Client: The target is Polymerase beta nucleotidyltransferase domain-containing protein.

Target sequence: MSASSREILAELKALLAHRFGEEVQQVMLFGSQSQGTATEDFDYDILVVLQHEYDWRKEKQIINACYHLDLKYDILTDVKVISLNELHSPKGQQPYIVNALQKGMSV

Starting nanobody: DVQLVESGGGLVQPGGSLRLSCAASESISSLNALAWYRQGPGEQRELVAVIFSGGTTNYADSVKGRFTISRDNAKNMVYLLMSNLRPEDTAVYYCNRIWKGPWGQGTQVTVSS

In silico complex, binder last:
């Protein structure tokens, strides 16, 4: 993970913690940005792990909060959301989720 | 790759307790999530408990309030403290990173009345 990606991830984590408090349990960067293989698109694959079940409104709020960093850094965050309890469900075994949990970086 | 080896299983009576241990071959401090799984006879492997590097834990409903996952980064150990054991907890227990294959041999827990 590059130094600028680490800074962006740290700022994103701080923003989400400020807005959502303890509801946001983990924020992880995965995919090419976490491994330093990024191309010109600079897509940031982000997994946000929430303490409780959530609906589409909460998910949208989290995505919208991340959009502030898209504008600030001229990047594209691709944000996925999962609750702690969903880790035990089929969603927790989807390849995208498993990849983030196994290989994702946090700060 | 980190190798994770389970131990501490055995035969216990219903209501008993066991502590399972998981020894890592190298540092676990950088591993984001570590977990215990179990597989009963003829069943699919299921996630039992997870612990993240920041200390967040979560449990399957069937074990909530009875099992406690912990990690000791200095000793490269993951633990599962099991209390108030029931016959349905009988399984081979595995320690691993989230859904990482291949799986080790596990440690057998048998709860027999």
């Amino acid at each position: 993970m590059s130094a600028s990606s680490r800074e962006i991830l740290a700022e994103l984590k701080a923003l989400l913690a400020h807005r959502f408090g303890e509801e946001v349990q983990q924020v992880m960067l995965f995919g090419s940005q976490s491994q330093g293989t990024a191309t010109e698109d600079f897509d940031y694959d982000i997994l946000v792990v929430l303490q409780h079940e959530y609906d589409w409104r909460k998910e949208k709020q989290i995505i919208n909060a991340c959009y502030h960093l898209d504008l600030k850094y001229d990047i594209l965050t691709d944000v996925k959301v999962i609750s702690l309890n969903e880790l035990h469900s089929p969603k927790g075994q989807q390849p995208y989720i498993v990849n983030a949990l196994q290989k994702g970086m946090s700060v | 790759d980190v190798q994770l080896v389970e131990s501490g299983g055995g035969l216990v009576q219903p209501g008993g307790s066991l502590r399972l241990s998981c020894a890592a071959s190298e540092s676990i401090s950088s591993l984001n999530a570590l977990a215990w799984y179990r597989q009963g006879p003829g069943e699919q492997r299921e996630l039992v408990a997870v612990i993240f590097s920041g200390g967040t834990t979560n449990y399957a409903d069937s074990v909530k309030g009875r099992f406690t996952i912990s990690r000791d980064n200095a000793k490269n150990m993951v633990y599962l403290l099991m209390s108030n054991l029931r016959p349905e907890d009988t399984a081979v227990y595995y320690c691993n990173r989230i859904w990482k294959g291949p799986w080790g041999q596990g440690t057998q827990v048998t709860v027999s009345s």

Consultant: All structures and binding effects here are computed predictions, not measurements.

Client: Numbering each chain sequentially, what does tyrosine in place of the binder's Trp99 do?

Consultant: The predicted effect is negative. In CDR3, either ring rests against the target's Gln93 and Val98, with a backbone hydrogen bond to Gln102. Tryptophan's larger ring may simply cover this patch better. The starting design remains the running best.

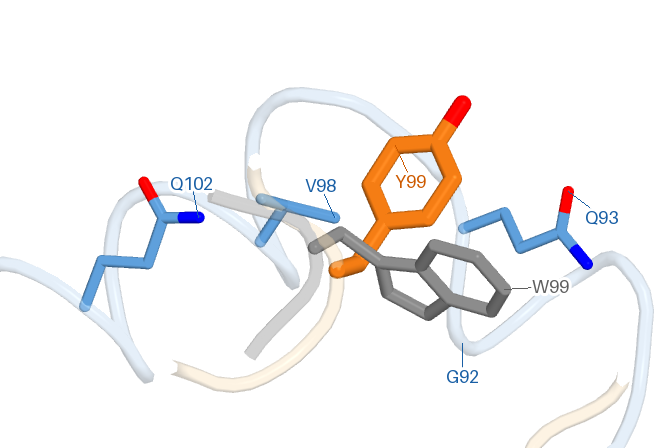
Tyrosine (orange) in place of Trp99 (gray), with target residues including Gln93, Val98 and Gln102 in blue. Here and below, any dashes link polar atoms that lie close in one sampled model; a bond that most other predictions lack is treated as absent in the text.

Client: And tryptophan in place of Phe52, in CDR2?

Consultant: That brings a large predicted loss. Phenylalanine nestles against the target's Gln26, Leu84, Leu87 and Leu101. Tryptophan reaches Met28 but leaves Leu84 and Leu87. The binder shifts and loses hydrogen bonds to target Gln25 and His88, suggesting the ring is too bulky here.

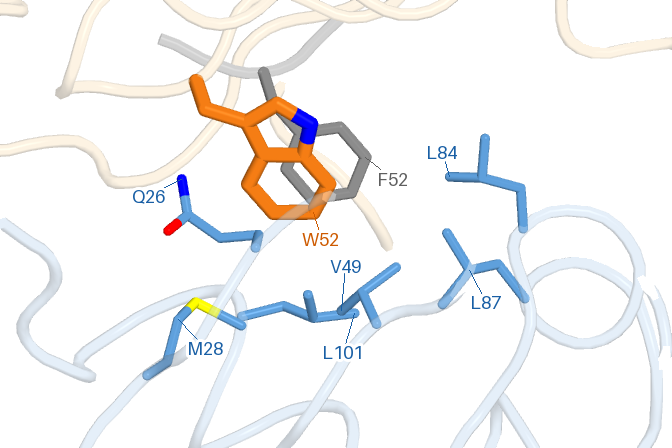
Tryptophan in place of Phe52, with target Gln26, Met28, Leu84, Leu87 and Leu101.

Client: What about lysine in place of Tyr59?

Consultant: Predicted binding is about unchanged, so tyrosine stays. This CDR2 residue only grazes the target's His88, and lysine only grazes Asn85 and His88. Elsewhere, the binder's Trp99 loses its backbone hydrogen bond without evident cost.

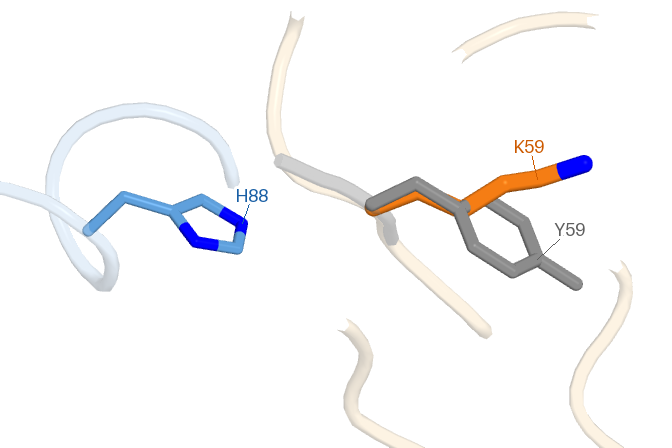
Lysine in place of Tyr59, beside target His88.

Client: How does lysine in place of Asn32 fare?

Consultant: It is predicted to diminish binding sharply. Both residues reach from CDR1 to the target's Met28. The binder's Trp99 loses its backbone bond, but that was harmless in the previous design, so the contacts explain little. A long, charged side chain may sit poorly beside nonpolar methionine.

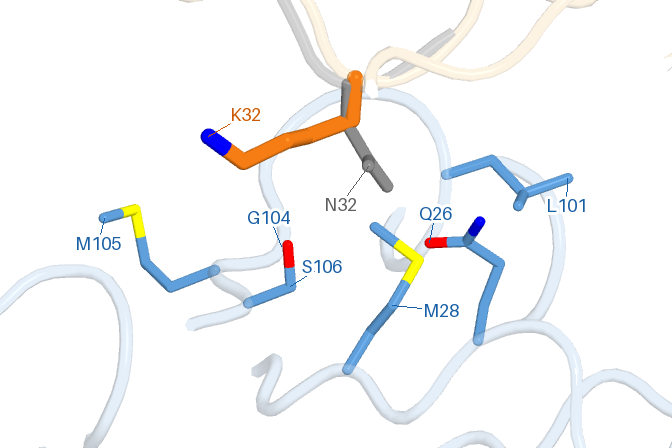
Lysine in place of Asn32, with target Met28, Leu101, Gly104 and Ser106.

Client: What happens with serine in place of Asn58, in CDR2?

Consultant: There is a predicted gain, and this design becomes the running best. Serine keeps the contact with target Leu84 and the hydrogen bond to His88. The bond to Asn85 goes, as does binder Phe52's contact with Leu84. Added contacts cannot explain the gain; perhaps a smaller polar group fits more comfortably.

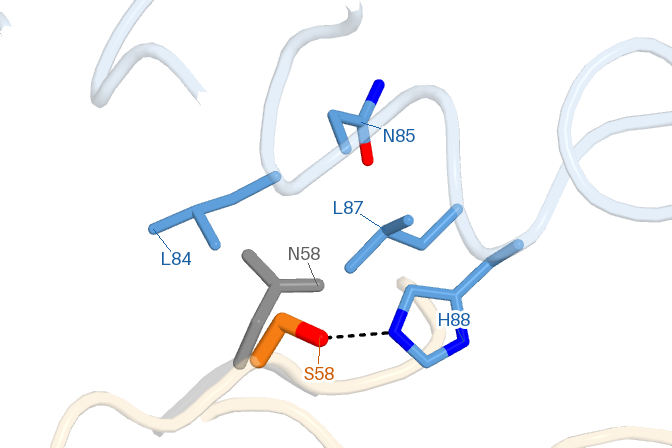
Serine in place of Asn58, with target Leu84, Asn85, Leu87 and His88.

Client: With Ser58 carried forward, what about alanine in place of Ser29?

Consultant: The predicted effect is neutral. Neither residue at this CDR1 position makes lasting contact with the target, so the hydroxyl probably matters little. The substitution is not kept.

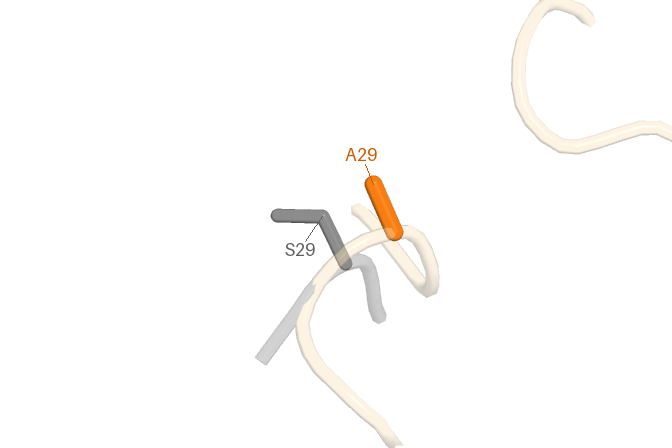
Alanine in place of Ser29, with no target residue near enough to show.

Client: And leucine in place of Ile98, in CDR3?

Consultant: The predicted effect is strongly negative. Both residues lie against target Leu101 and make a backbone hydrogen bond to Gln102, and the binder's Ser58 even adds a bond to the backbone of target Leu84. The contacts don't account for the loss, though isoleucine's branching near the backbone may help shape the loop.

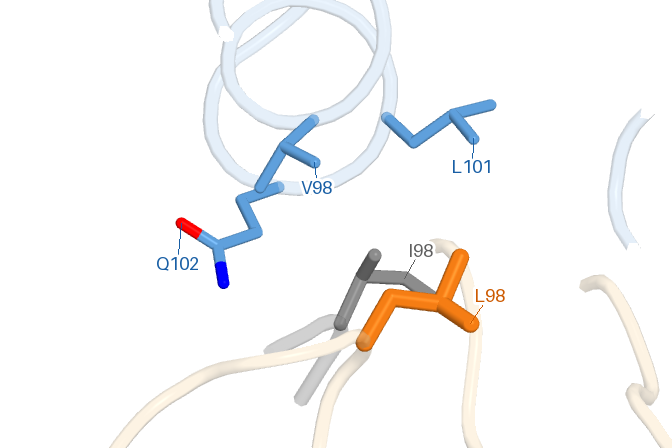
Leucine in place of Ile98, with target Val98, Leu101 and Gln102.

Client: What does arginine in place of Trp99 do?

Consultant: It is predicted to diminish binding. Arginine still touches target Val98 and makes a backbone bond to Gln102, which tryptophan lacks in the running best, but it lets go of Gln93. Together with the tyrosine design, this suggests that a broad aromatic face suits the patch.

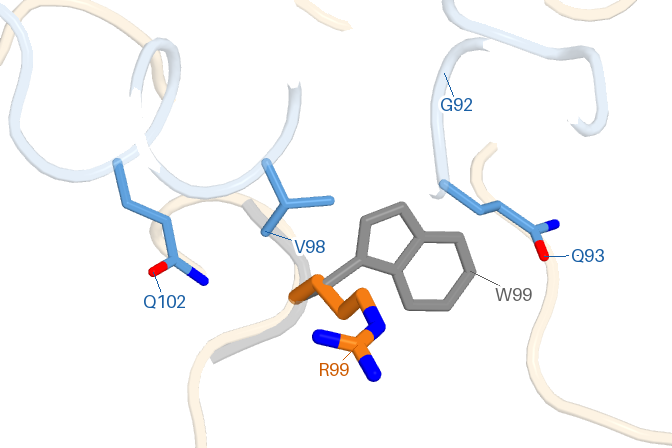
Arginine in place of Trp99, with target Gln93, Val98 and Gln102.

Client: How about glutamate in place of Ile98?

Consultant: A large predicted loss follows. Glutamate leans on target Gln102 but gives up both the backbone bond to it and the packing against Leu101. A carboxylate, which prefers water, is probably a poor partner for that leucine.

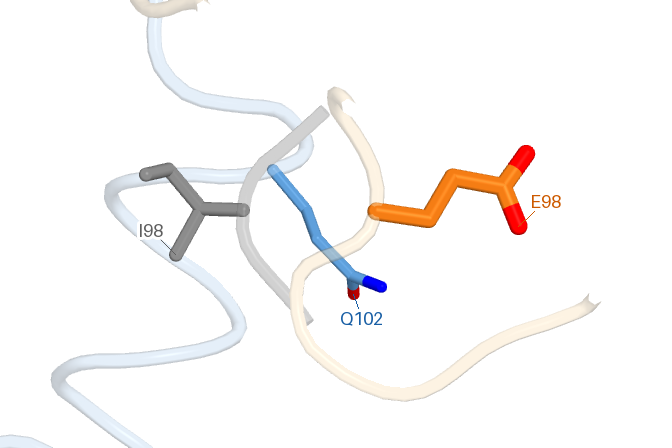
Glutamate in place of Ile98, beside target Gln102, with the earlier binder overlaid on the new pose.

Client: And tryptophan in place of Arg97, also in CDR3?

Consultant: This is predicted to diminish binding greatly. Arginine hydrogen-bonds to the backbone of target Gln102, whereas tryptophan finds no stable partner. The binder moves, and despite new contacts elsewhere, its framework Leu47 loses hold of target His88. Arginine's long, polar reach may help fix the orientation.

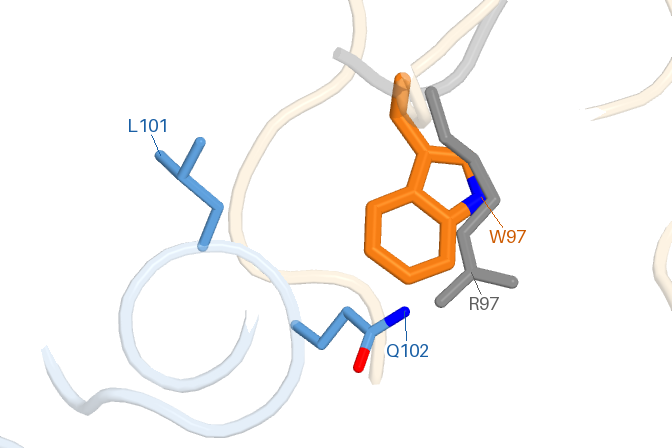
Tryptophan in place of Arg97, with target Leu101 and Gln102 and the earlier binder overlaid on the new pose.

Client: What comes of aspartate in place of Ser58?

Consultant: The predicted loss is large. Like serine, aspartate touches target Leu84 and hydrogen-bonds to His88, so the contacts offer no clear reason. Since similarly sized asparagine was tolerated better, the cost may come from partly burying a negative charge.

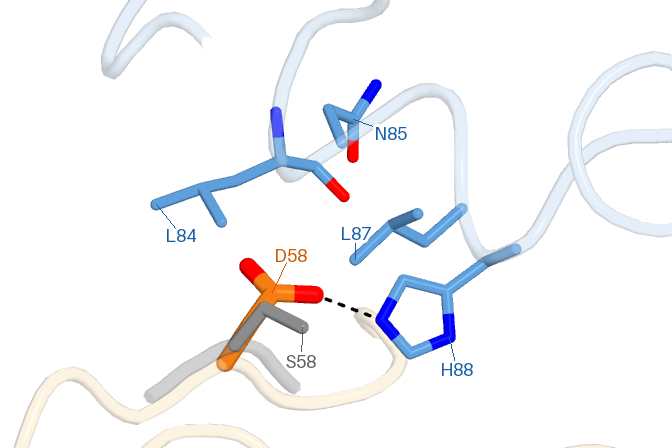
Aspartate in place of Ser58, with target Leu84, Asn85, Leu87 and His88.

Client: What about threonine in place of Asn32?

Consultant: Predicted binding holds about level, and asparagine stays. In the running best it hydrogen-bonds to target Ser106; threonine instead touches Met28 and bonds to the backbone of Gly104. That looks like an even trade, open to a compact, neutral residue but apparently not to lysine.

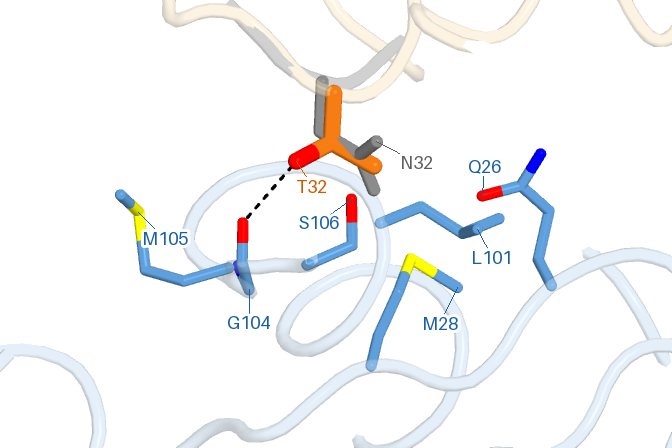
Threonine in place of Asn32, with target Met28, Gly104 and Ser106.

Client: And histidine in place of Tyr59?

Consultant: There is little predicted change, so the running best stands. Tyrosine now makes a backbone hydrogen bond to target His88, which the new histidine merely brushes. An added bond from binder Ser58 to the backbone of target Leu84 may compensate.

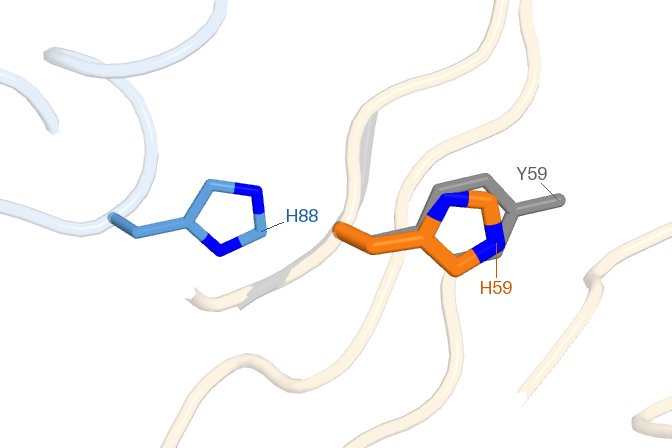
Histidine in place of Tyr59, beside target His88.

Client: How does leucine in place of Ser58 fare?

Consultant: Its predicted effect is strongly negative. Leucine contacts target Gln25 and Val49 as well as Leu84, but cannot replace serine's hydrogen bond to His88. The binder repositions, and its Leu47 and Thr56 lose their bonds to target His88 and Gln25, respectively. The extra nonpolar bulk seems to displace its neighbours.

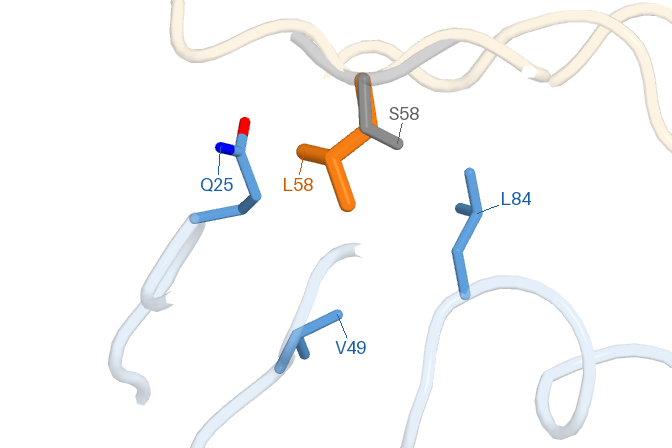
Leucine in place of Ser58, with target Gln25, Val49 and Leu84 and the earlier binder overlaid on the new pose.

Client: What does asparagine in place of Phe52 do?

Consultant: It gives a large predicted loss. In the running best, phenylalanine sits against target Gln26, Leu87 and Leu101. With asparagine, the binder cannot be placed reliably. A small amide presumably cannot cover the leucines as the ring does.

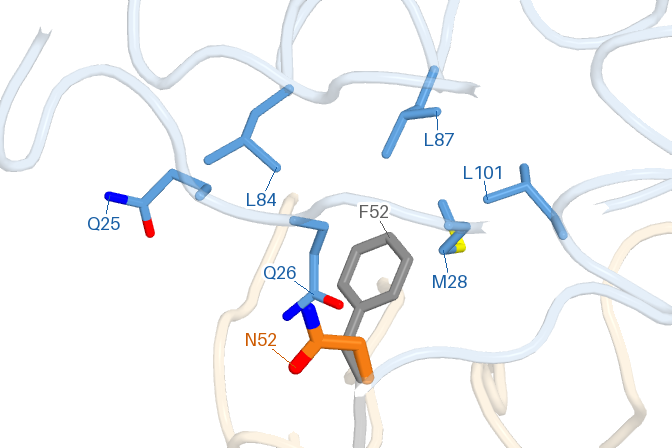
Asparagine in place of Phe52, overlaid on the earlier pose, with target Gln26, Leu87 and Leu101.

Client: And glutamate in place of Phe52?

Consultant: Again the predicted effect is strongly negative. The ring is gone, and the modelled arrangement is too uncertain to assign new contacts. Charge probably suits this oily patch poorly; with tryptophan also losing, both size and nonpolar character seem to matter.

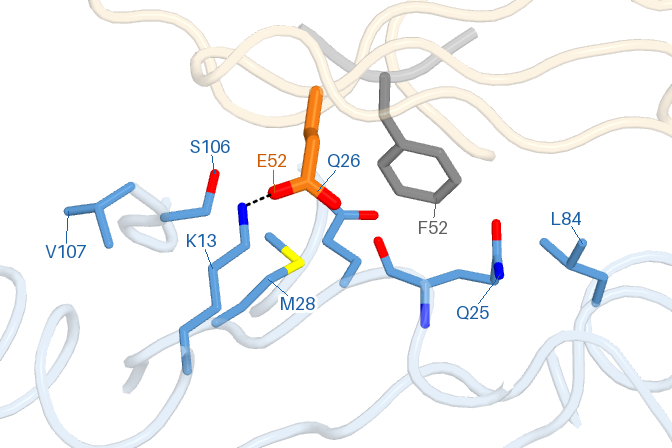
Glutamate in place of Phe52, with target Gln25, Gln26, Met28 and Leu84.

Client: What about leucine in place of Val50, in CDR2?

Consultant: It is predicted to boost binding, and this design becomes the running best. Valine only skims target His88, and leucine only skims Leu87, so the contacts hardly explain it. The longer side chain may fill spare room or support neighbouring binder residues.

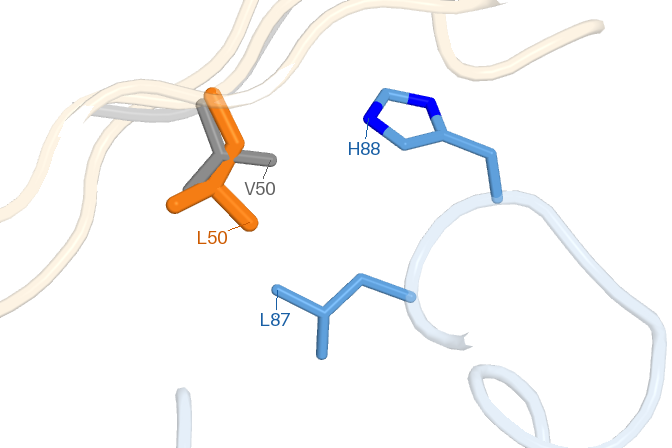
Leucine in place of Val50, with target Leu87 and His88.

Client: Which design is best overall?

Consultant: The one with serine in place of Asn58 and leucine in place of Val50. It shows a large predicted gain over the start, and its interface is confidently modelled.

Its sequence: DVQLVESGGGLVQPGGSLRLSCAASESISSLNALAWYRQGPGEQRELVALIFSGGTTSYADSVKGRFTISRDNAKNMVYLLMSNLRPEDTAVYYCNRIWKGPWGQGTQVTVSS

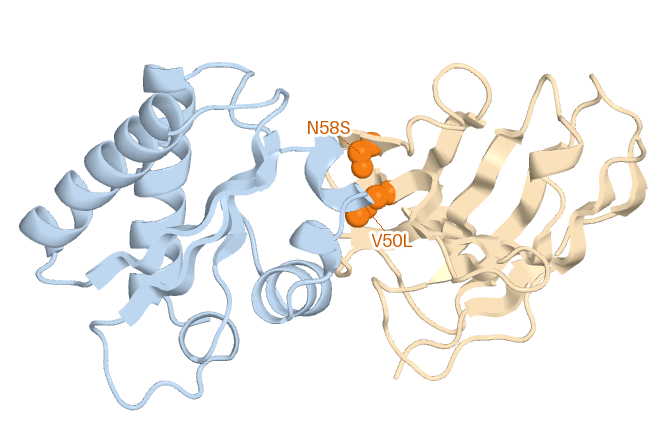
The whole final complex, with the target pale blue, the binder pale orange, and the binder's Leu50 and Ser58 side chains as orange spheres.

Client: So what does this target want from a binder?

Consultant: The predictions favor closely fitted nonpolar side chains at the heart of the interface: binder Phe52 against target Gln26, Met28, Leu87 and Leu101; binder Ile98 against Leu101 and Gln102; and binder Trp99 across Gln93 and Val98. Even conservative substitutions at these positions bring predicted losses.

Hydrogen bonds surround that packing. Target His88 is held by the binder's Ser58 and the backbones of Leu47, Tyr59 and Ala60, while binder Thr56 and Lys64 bond to target Gln25 and Asn85, respectively. On the binder, the predictions favor small, neutral serine at 58, leucine at 50, arginine over tryptophan at 97, and a compact polar residue at 32. Positions 29 and 59 tolerate the substitutions tried.

They argue against charge at 32, 52, 58, 98 and 99, extra bulk at 52 or 58, and trading the ring at 52 for a small polar group.